# Swapping side chains in a minibinder against a LemA family protein

The surface in question belongs to a LemA family protein from Flavobacteriales. It is made of helices and neighboring loops, and it mixes polar and charged side chains with hydrophobic ones. The binder is a 67-residue miniprotein with two helices.

Target sequence, possibly one domain of the full protein: MIFTYNKIVKNKNQIDFALKNIDVQLKKRFEALPNLVAVLKKYMSHEKGIFEKIAELRAAIQNSKNRNEQLEAEQELSHLLGGINLTVENYPELKTNESVIHLQRSINEYAEQISASQRAYNGAVLNYNDSITVFPNNIVAKLFGFSKEEYISIISNEEERRNPDLNTIL

Starting binder: SELYEELEREYDAVDDARNAYNFEAYDRLGKMSEEEQKEFIKEMRRVRERYNRITEIINILMIIAAL

Every structure and outcome described here is computed, and none is measured. Each mutant is made from the parent, meaning the best design so far, and is compared with it. The first parent is the starting binder, which the predictions cannot place reliably on the target.

## R45K

This swap exchanges one positive side chain for another in the binder's second helix. With the parent's position uncertain, R45 has no known partner.

Predicted affinity stays about the same, and the swap is not kept. K45 only grazes the target's I169. Lysine preserves the charge and much of the reach of arginine, so it probably offers the target little that is new.

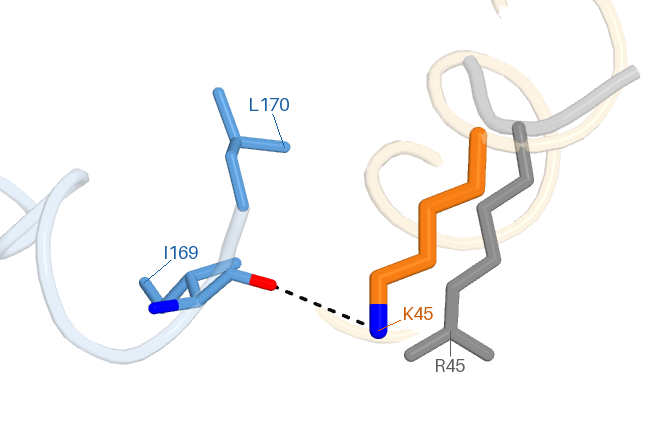
R45K beside target I169 and L170, with the old side chain in gray, the new one in orange and target residues in blue. Only one of the repeated predictions is pictured each time, with dashes for its possible hydrogen bonds; the text goes by what most predictions agree on, which may be fewer bonds.

## R45M/R48W

Two arginines in the second helix, neither with an established contact, become methionine and tryptophan.

The pair is predicted to weaken binding and is dropped. The mutant has no dependable placement either, so contacts cannot explain the decline. Adding hydrophobic bulk at the cost of two charges does not help here, though the effects of the two swaps cannot be separated.

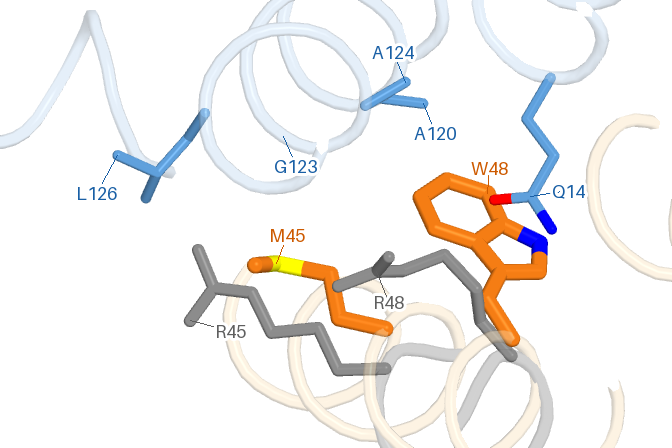
R45M/R48W near target Q14, A120, G123, A124 and L126, with the old binder laid onto the new pose.

## E34L

An acidic residue in the second helix, again without a known partner, gives way to leucine.

The swap is predicted to be harmless, but brings no gain, and the parent stays. The binder's position remains unresolved. Leucine generally helps an interface only when it has a nonpolar surface to rest against, and none is evident.

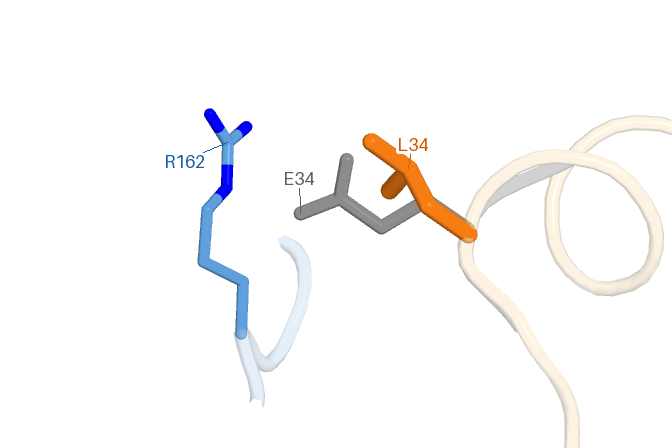
E34L near target R162, with the old binder laid onto the new pose.

## M62F

Near the end of the second helix, a flexible methionine with no assignable contacts becomes a rigid, aromatic phenylalanine.

Predicted binding hardly moves, so M62 remains. The ring does not settle the binder into any trustworthy orientation.

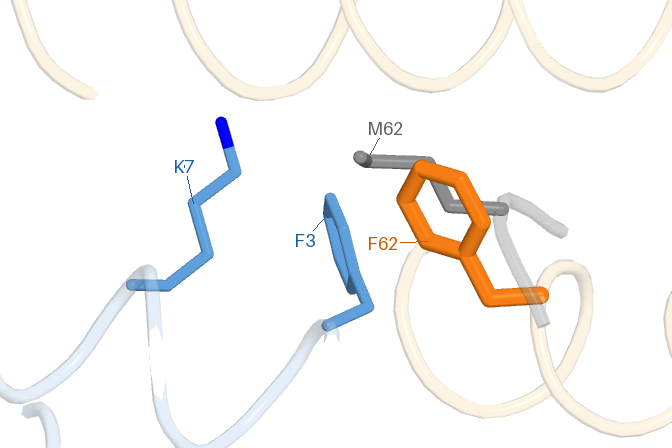
M62F with target F3 and K7.

## R18H/F23L

Both swaps shorten or slim side chains in the first helix, removing a positive charge and a phenyl ring. What R18 and F23 touch in this parent is unknown.

Predicted affinity decreases, and the mutant is set aside. Its placement is also uncertain, leaving no structural basis for blaming either swap.

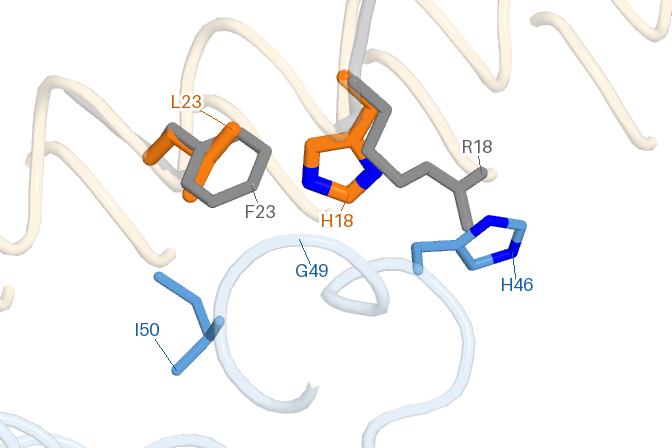
R18H/F23L near target H46, G49 and I50, with the old binder laid onto the new pose.

## N19H/E34K

This mutant puts histidine in the first helix and reverses a charge in the second. Neither original residue has a defined partner.

The predictions show essentially no change in binding, and neither swap is retained. H19 lies against the target's G123, while K34 makes no lasting contact. Position 34 may simply be too far from the interface to matter, which would also fit E34L.

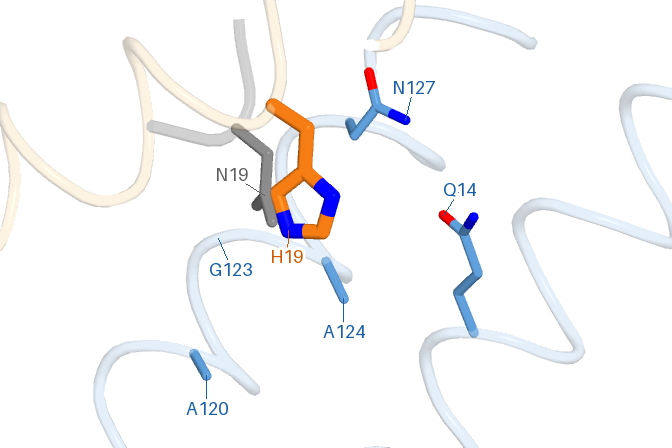
N19H with target Q14, A120, G123, A124 and N127.

## D15S/Y26M

In the first helix, an aspartate becomes serine and a tyrosine becomes methionine. As the parent is still the starting binder, neither old side chain has reliable contacts.

Together they are predicted to strengthen binding greatly, and this mutant becomes the parent. The binder now has a defined position, with M26 nestled among the target's N122, G123, L126, Y151 and L170. S15 has no consistent contact.

Glycine has no side chain, so G123 leaves a hollow on the target's helix, and a slender, flexible methionine could fill it while reaching the nearby leucines. That makes Y26M the more obvious explanation, but this mutant alone cannot divide the credit.

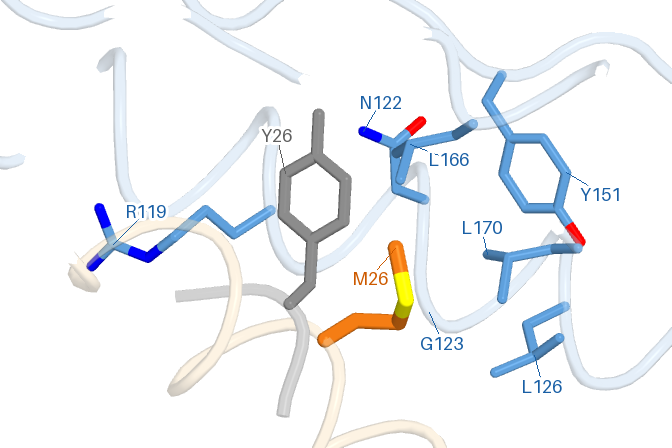
Y26M among target N122, G123, L126, Y151 and L170.

## N22D/I60F

In the new parent, N22 of the first helix rests against the target's L126 and N127 and hydrogen bonds to N127 and D130. I60 of the second helix leans on the target's F135. They become aspartate and phenylalanine.

Predicted affinity falls sharply, so both swaps are discarded. The binder loses its defined placement. Asparagine can donate hydrogen bonds through its side chain, whereas aspartate normally cannot and would bring a negative charge up to D130. This is a plausible cause, although the larger ring at position 60 could also crowd F135.

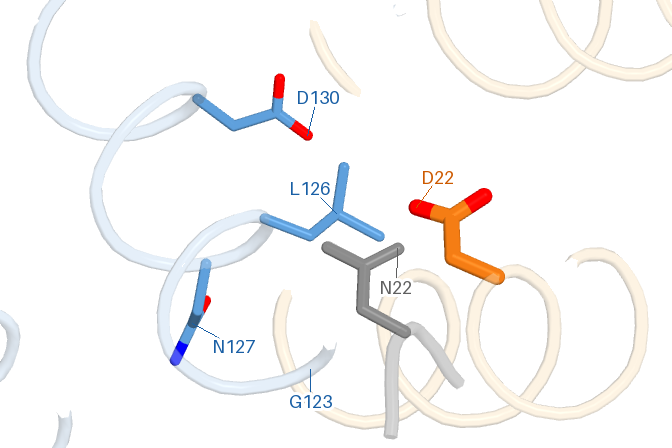
N22D with target G123, L126, N127 and D130.

## Q37S/E56D

Two side chains in the second helix are shortened. Q37 touches the target's P164, and E56 lies along the target's F135 and hydrogen bonds to its backbone.

The combination is predicted to be harmful, and the parent is unchanged. S37 no longer keeps contact with the target, and D56 merely brushes F135, without the hydrogen bond. Elsewhere, binder R18 leaves target D130, and hydrogen bonds disappear between the binder's M32 backbone and target R161, and between binder R45 and the target's I169 backbone. Lost reach is a likely reason, since aspartate has the charge of glutamate but is one carbon shorter. Either swap could be responsible.

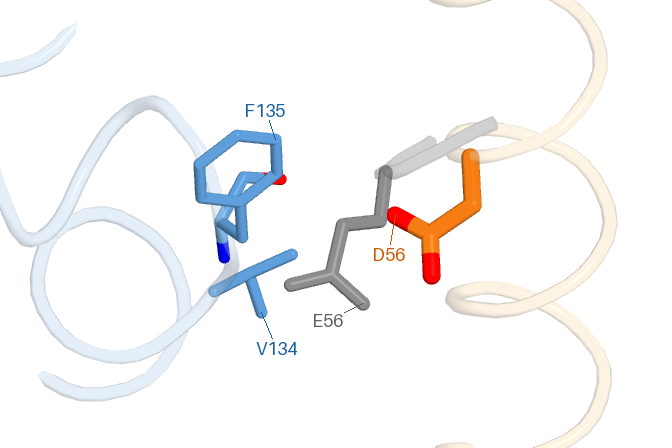
E56D with target V134 and F135.

## F23Y/I63L

Binder F23 covers the target's G123 and A124, and binder I63 contacts the target's F135. One gains a hydroxyl and the other changes its branching.

Predicted affinity is about level with the parent's, and the swaps are not adopted. Y23 covers the same residues, while L63 makes only slight contact with F135. The binder's M32 and R45 hydrogen bonds vanish here too, which suggests that they contribute little and were not the main problem with Q37S/E56D.

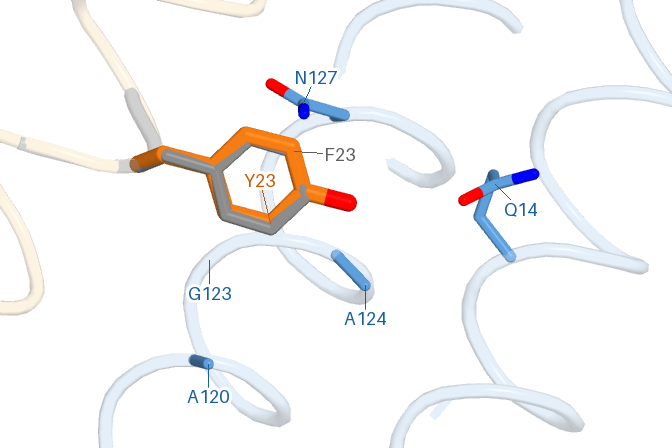
F23Y with target Q14, A120, G123, A124 and N127.

## T55L

Threonine 55, in the second helix, makes only glancing contact with the target's V134. It is replaced by leucine.

Predicted affinity increases, and T55L is carried into the new parent. L55 is no more engaged with V134 than threonine was, so its own contacts do not explain the gain. One turn along the helix, binder N59 gains a hydrogen bond to target N137, while the M32 backbone bond to target R161 is lost. Leucine favors helices more than the beta-branched threonine does, so it may steady this stretch and help position its neighbors.

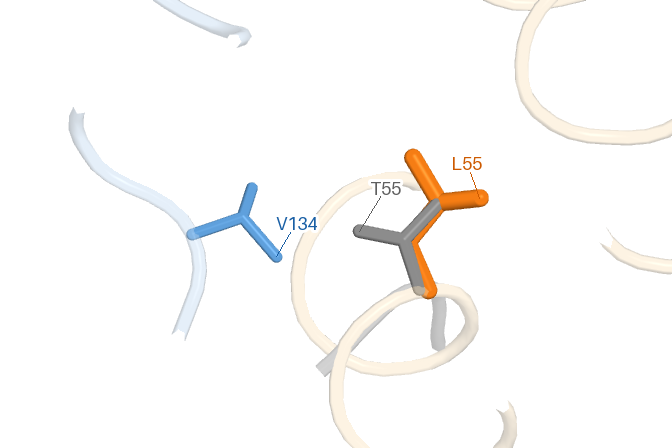
T55L next to target V134.

## Q37R

Binder Q37, which rests on the target's P164, becomes a longer, positively charged arginine.

This is predicted to be neutral for binding, and glutamine stays. R37 keeps the P164 contact and adds a hydrogen bond to the backbone of target R162, but it also approaches the positive charge of target R161. The attraction and repulsion may roughly cancel.

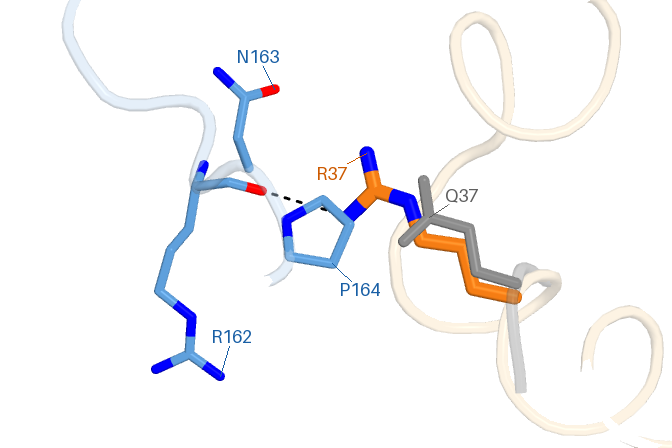
Q37R with target R162, N163 and P164.

## F23K/I63L

Here the binder's F23, lying over target G123 and A124, becomes lysine. I63, which in this parent just reaches target P136, becomes leucine.

Binding is predicted to be much as before, so the parent stands. K23 only skims target G123 and N127, L63 has no persistent contact, and binder M62 picks up a contact with target F3. With both tyrosine and lysine tolerated alongside I63L, the ring at position 23 appears dispensable, unless other changes compensate for its loss.

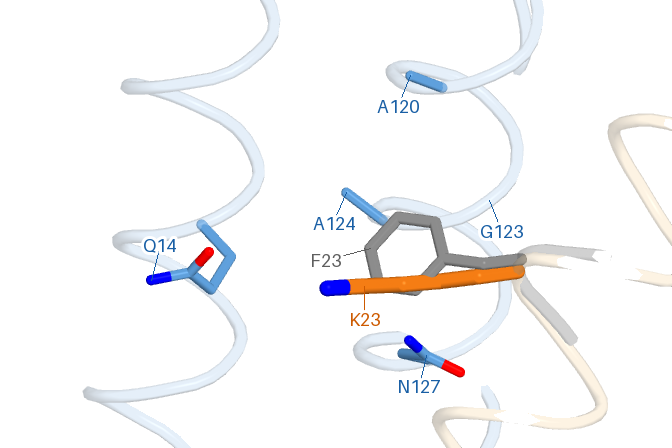
F23K with target Q14, A120, G123, A124 and N127.

## R48E

In the second helix, R48 lies against the target's L126 and forms a salt bridge with its D130. Glutamate reverses the charge.

The swap is predicted to weaken binding severely and is rejected. The binder can no longer be placed with confidence. As this is a single swap, the effect belongs to position 48. Glutamate probably turns attraction to D130 into repulsion and covers less of L126. The loss of this arginine may also have contributed to the decline with R45M/R48W.

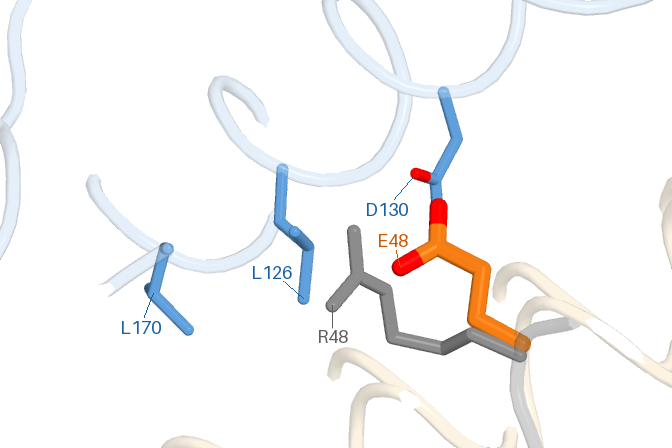
R48E with target L126, D130 and L170, the mutant laid onto the parent's pose.

## R18E/M26L

Binder R18 sits against target D130, and M26 contacts target N122, G123, L126 and L170. They become glutamate and leucine.

A large drop in affinity is predicted, and neither swap survives. No reliable arrangement of the complex remains. E18 would place another acid near D130, while the shorter, branched leucine might fit poorly where methionine lies. Either or both could account for the result.

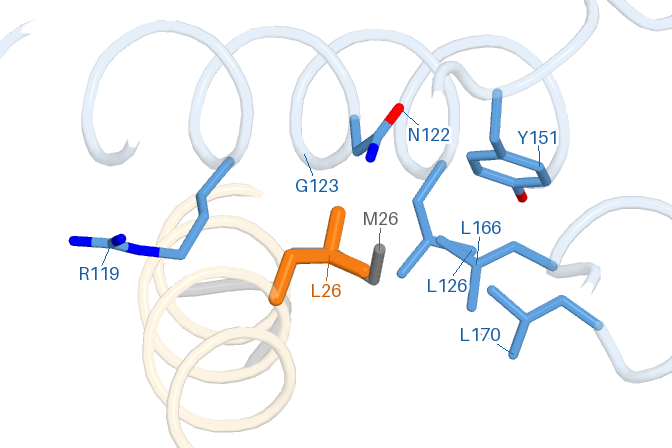
R18E/M26L, showing position 26 with target N122, G123, L126 and L170, the mutant laid onto the parent's pose.

## M26Y

This swap restores the starting tyrosine while keeping S15 and L55. The methionine it replaces touches target N122, G123, L126 and L170.

Predicted affinity decreases steeply, and M26 is retained. Y26 contacts target R119, N122 and L166 and hydrogen bonds to N122, but gives up G123, L126 and L170. Binder K31 also loses its contact with R119. The rigid ring seems unable to occupy the methionine's hollow, and a new hydrogen bond does not make up for that. This isolates position 26 as important, while leaving any contribution from D15S unknown.

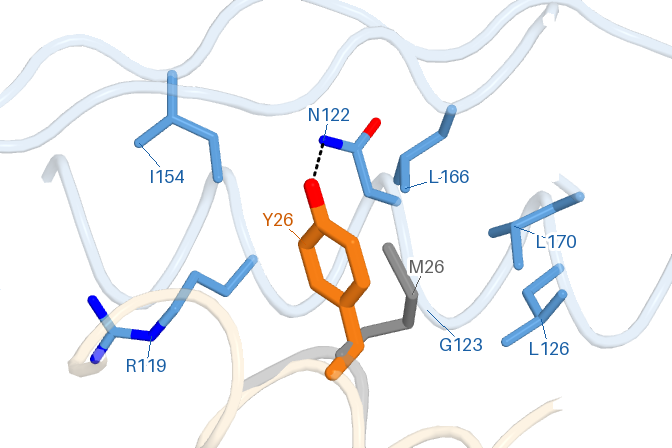
M26Y with target R119, N122, G123, L126, L166 and L170.

## The best design

The best design carries D15S/Y26M/T55L. It is predicted to bind far more strongly than the starting binder, and its modelled interface is confident.

Final sequence: SELYEELEREYDAVSDARNAYNFEAMDRLGKMSEEEQKEFIKEMRRVRERYNRILEIINILMIIAAL

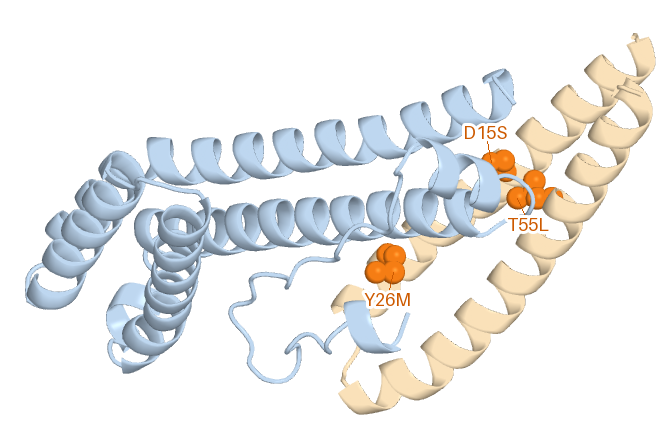
The whole final complex, with the target in pale blue, the binder in pale orange and side chains that differ from the start as orange spheres.

## What this target wants from a binder

The predictions favor an interface centered on the target helix that carries G123, L126, N127 and D130. Single swaps give the clearest support to two binder positions: a flexible, hydrophobic methionine at 26, reaching G123, L126 and L170, and an arginine at 48, pairing with D130. Binder N22 and R18 also meet D130, and paired swaps suggest keeping a hydrogen bond donor at 22 and a positive side chain at 18.

The target's V134–N137 stretch provides a second patch, met by binder N52, E56, N59 and I60. Here the predictions favor leucine at 55 and, less certainly, the reach of glutamate at 56 and isoleucine at 60. Salt bridges from binder D12 to target K7 and from binder D27 to target R119 also appear in the model but are untested. Binder positions 23 and 63 look tolerant, as does 37 toward arginine.

Above all, the predictions argue against acidic side chains facing D130 and against tyrosine at position 26, with a weaker warning against shortening the side chains that reach the target's loops.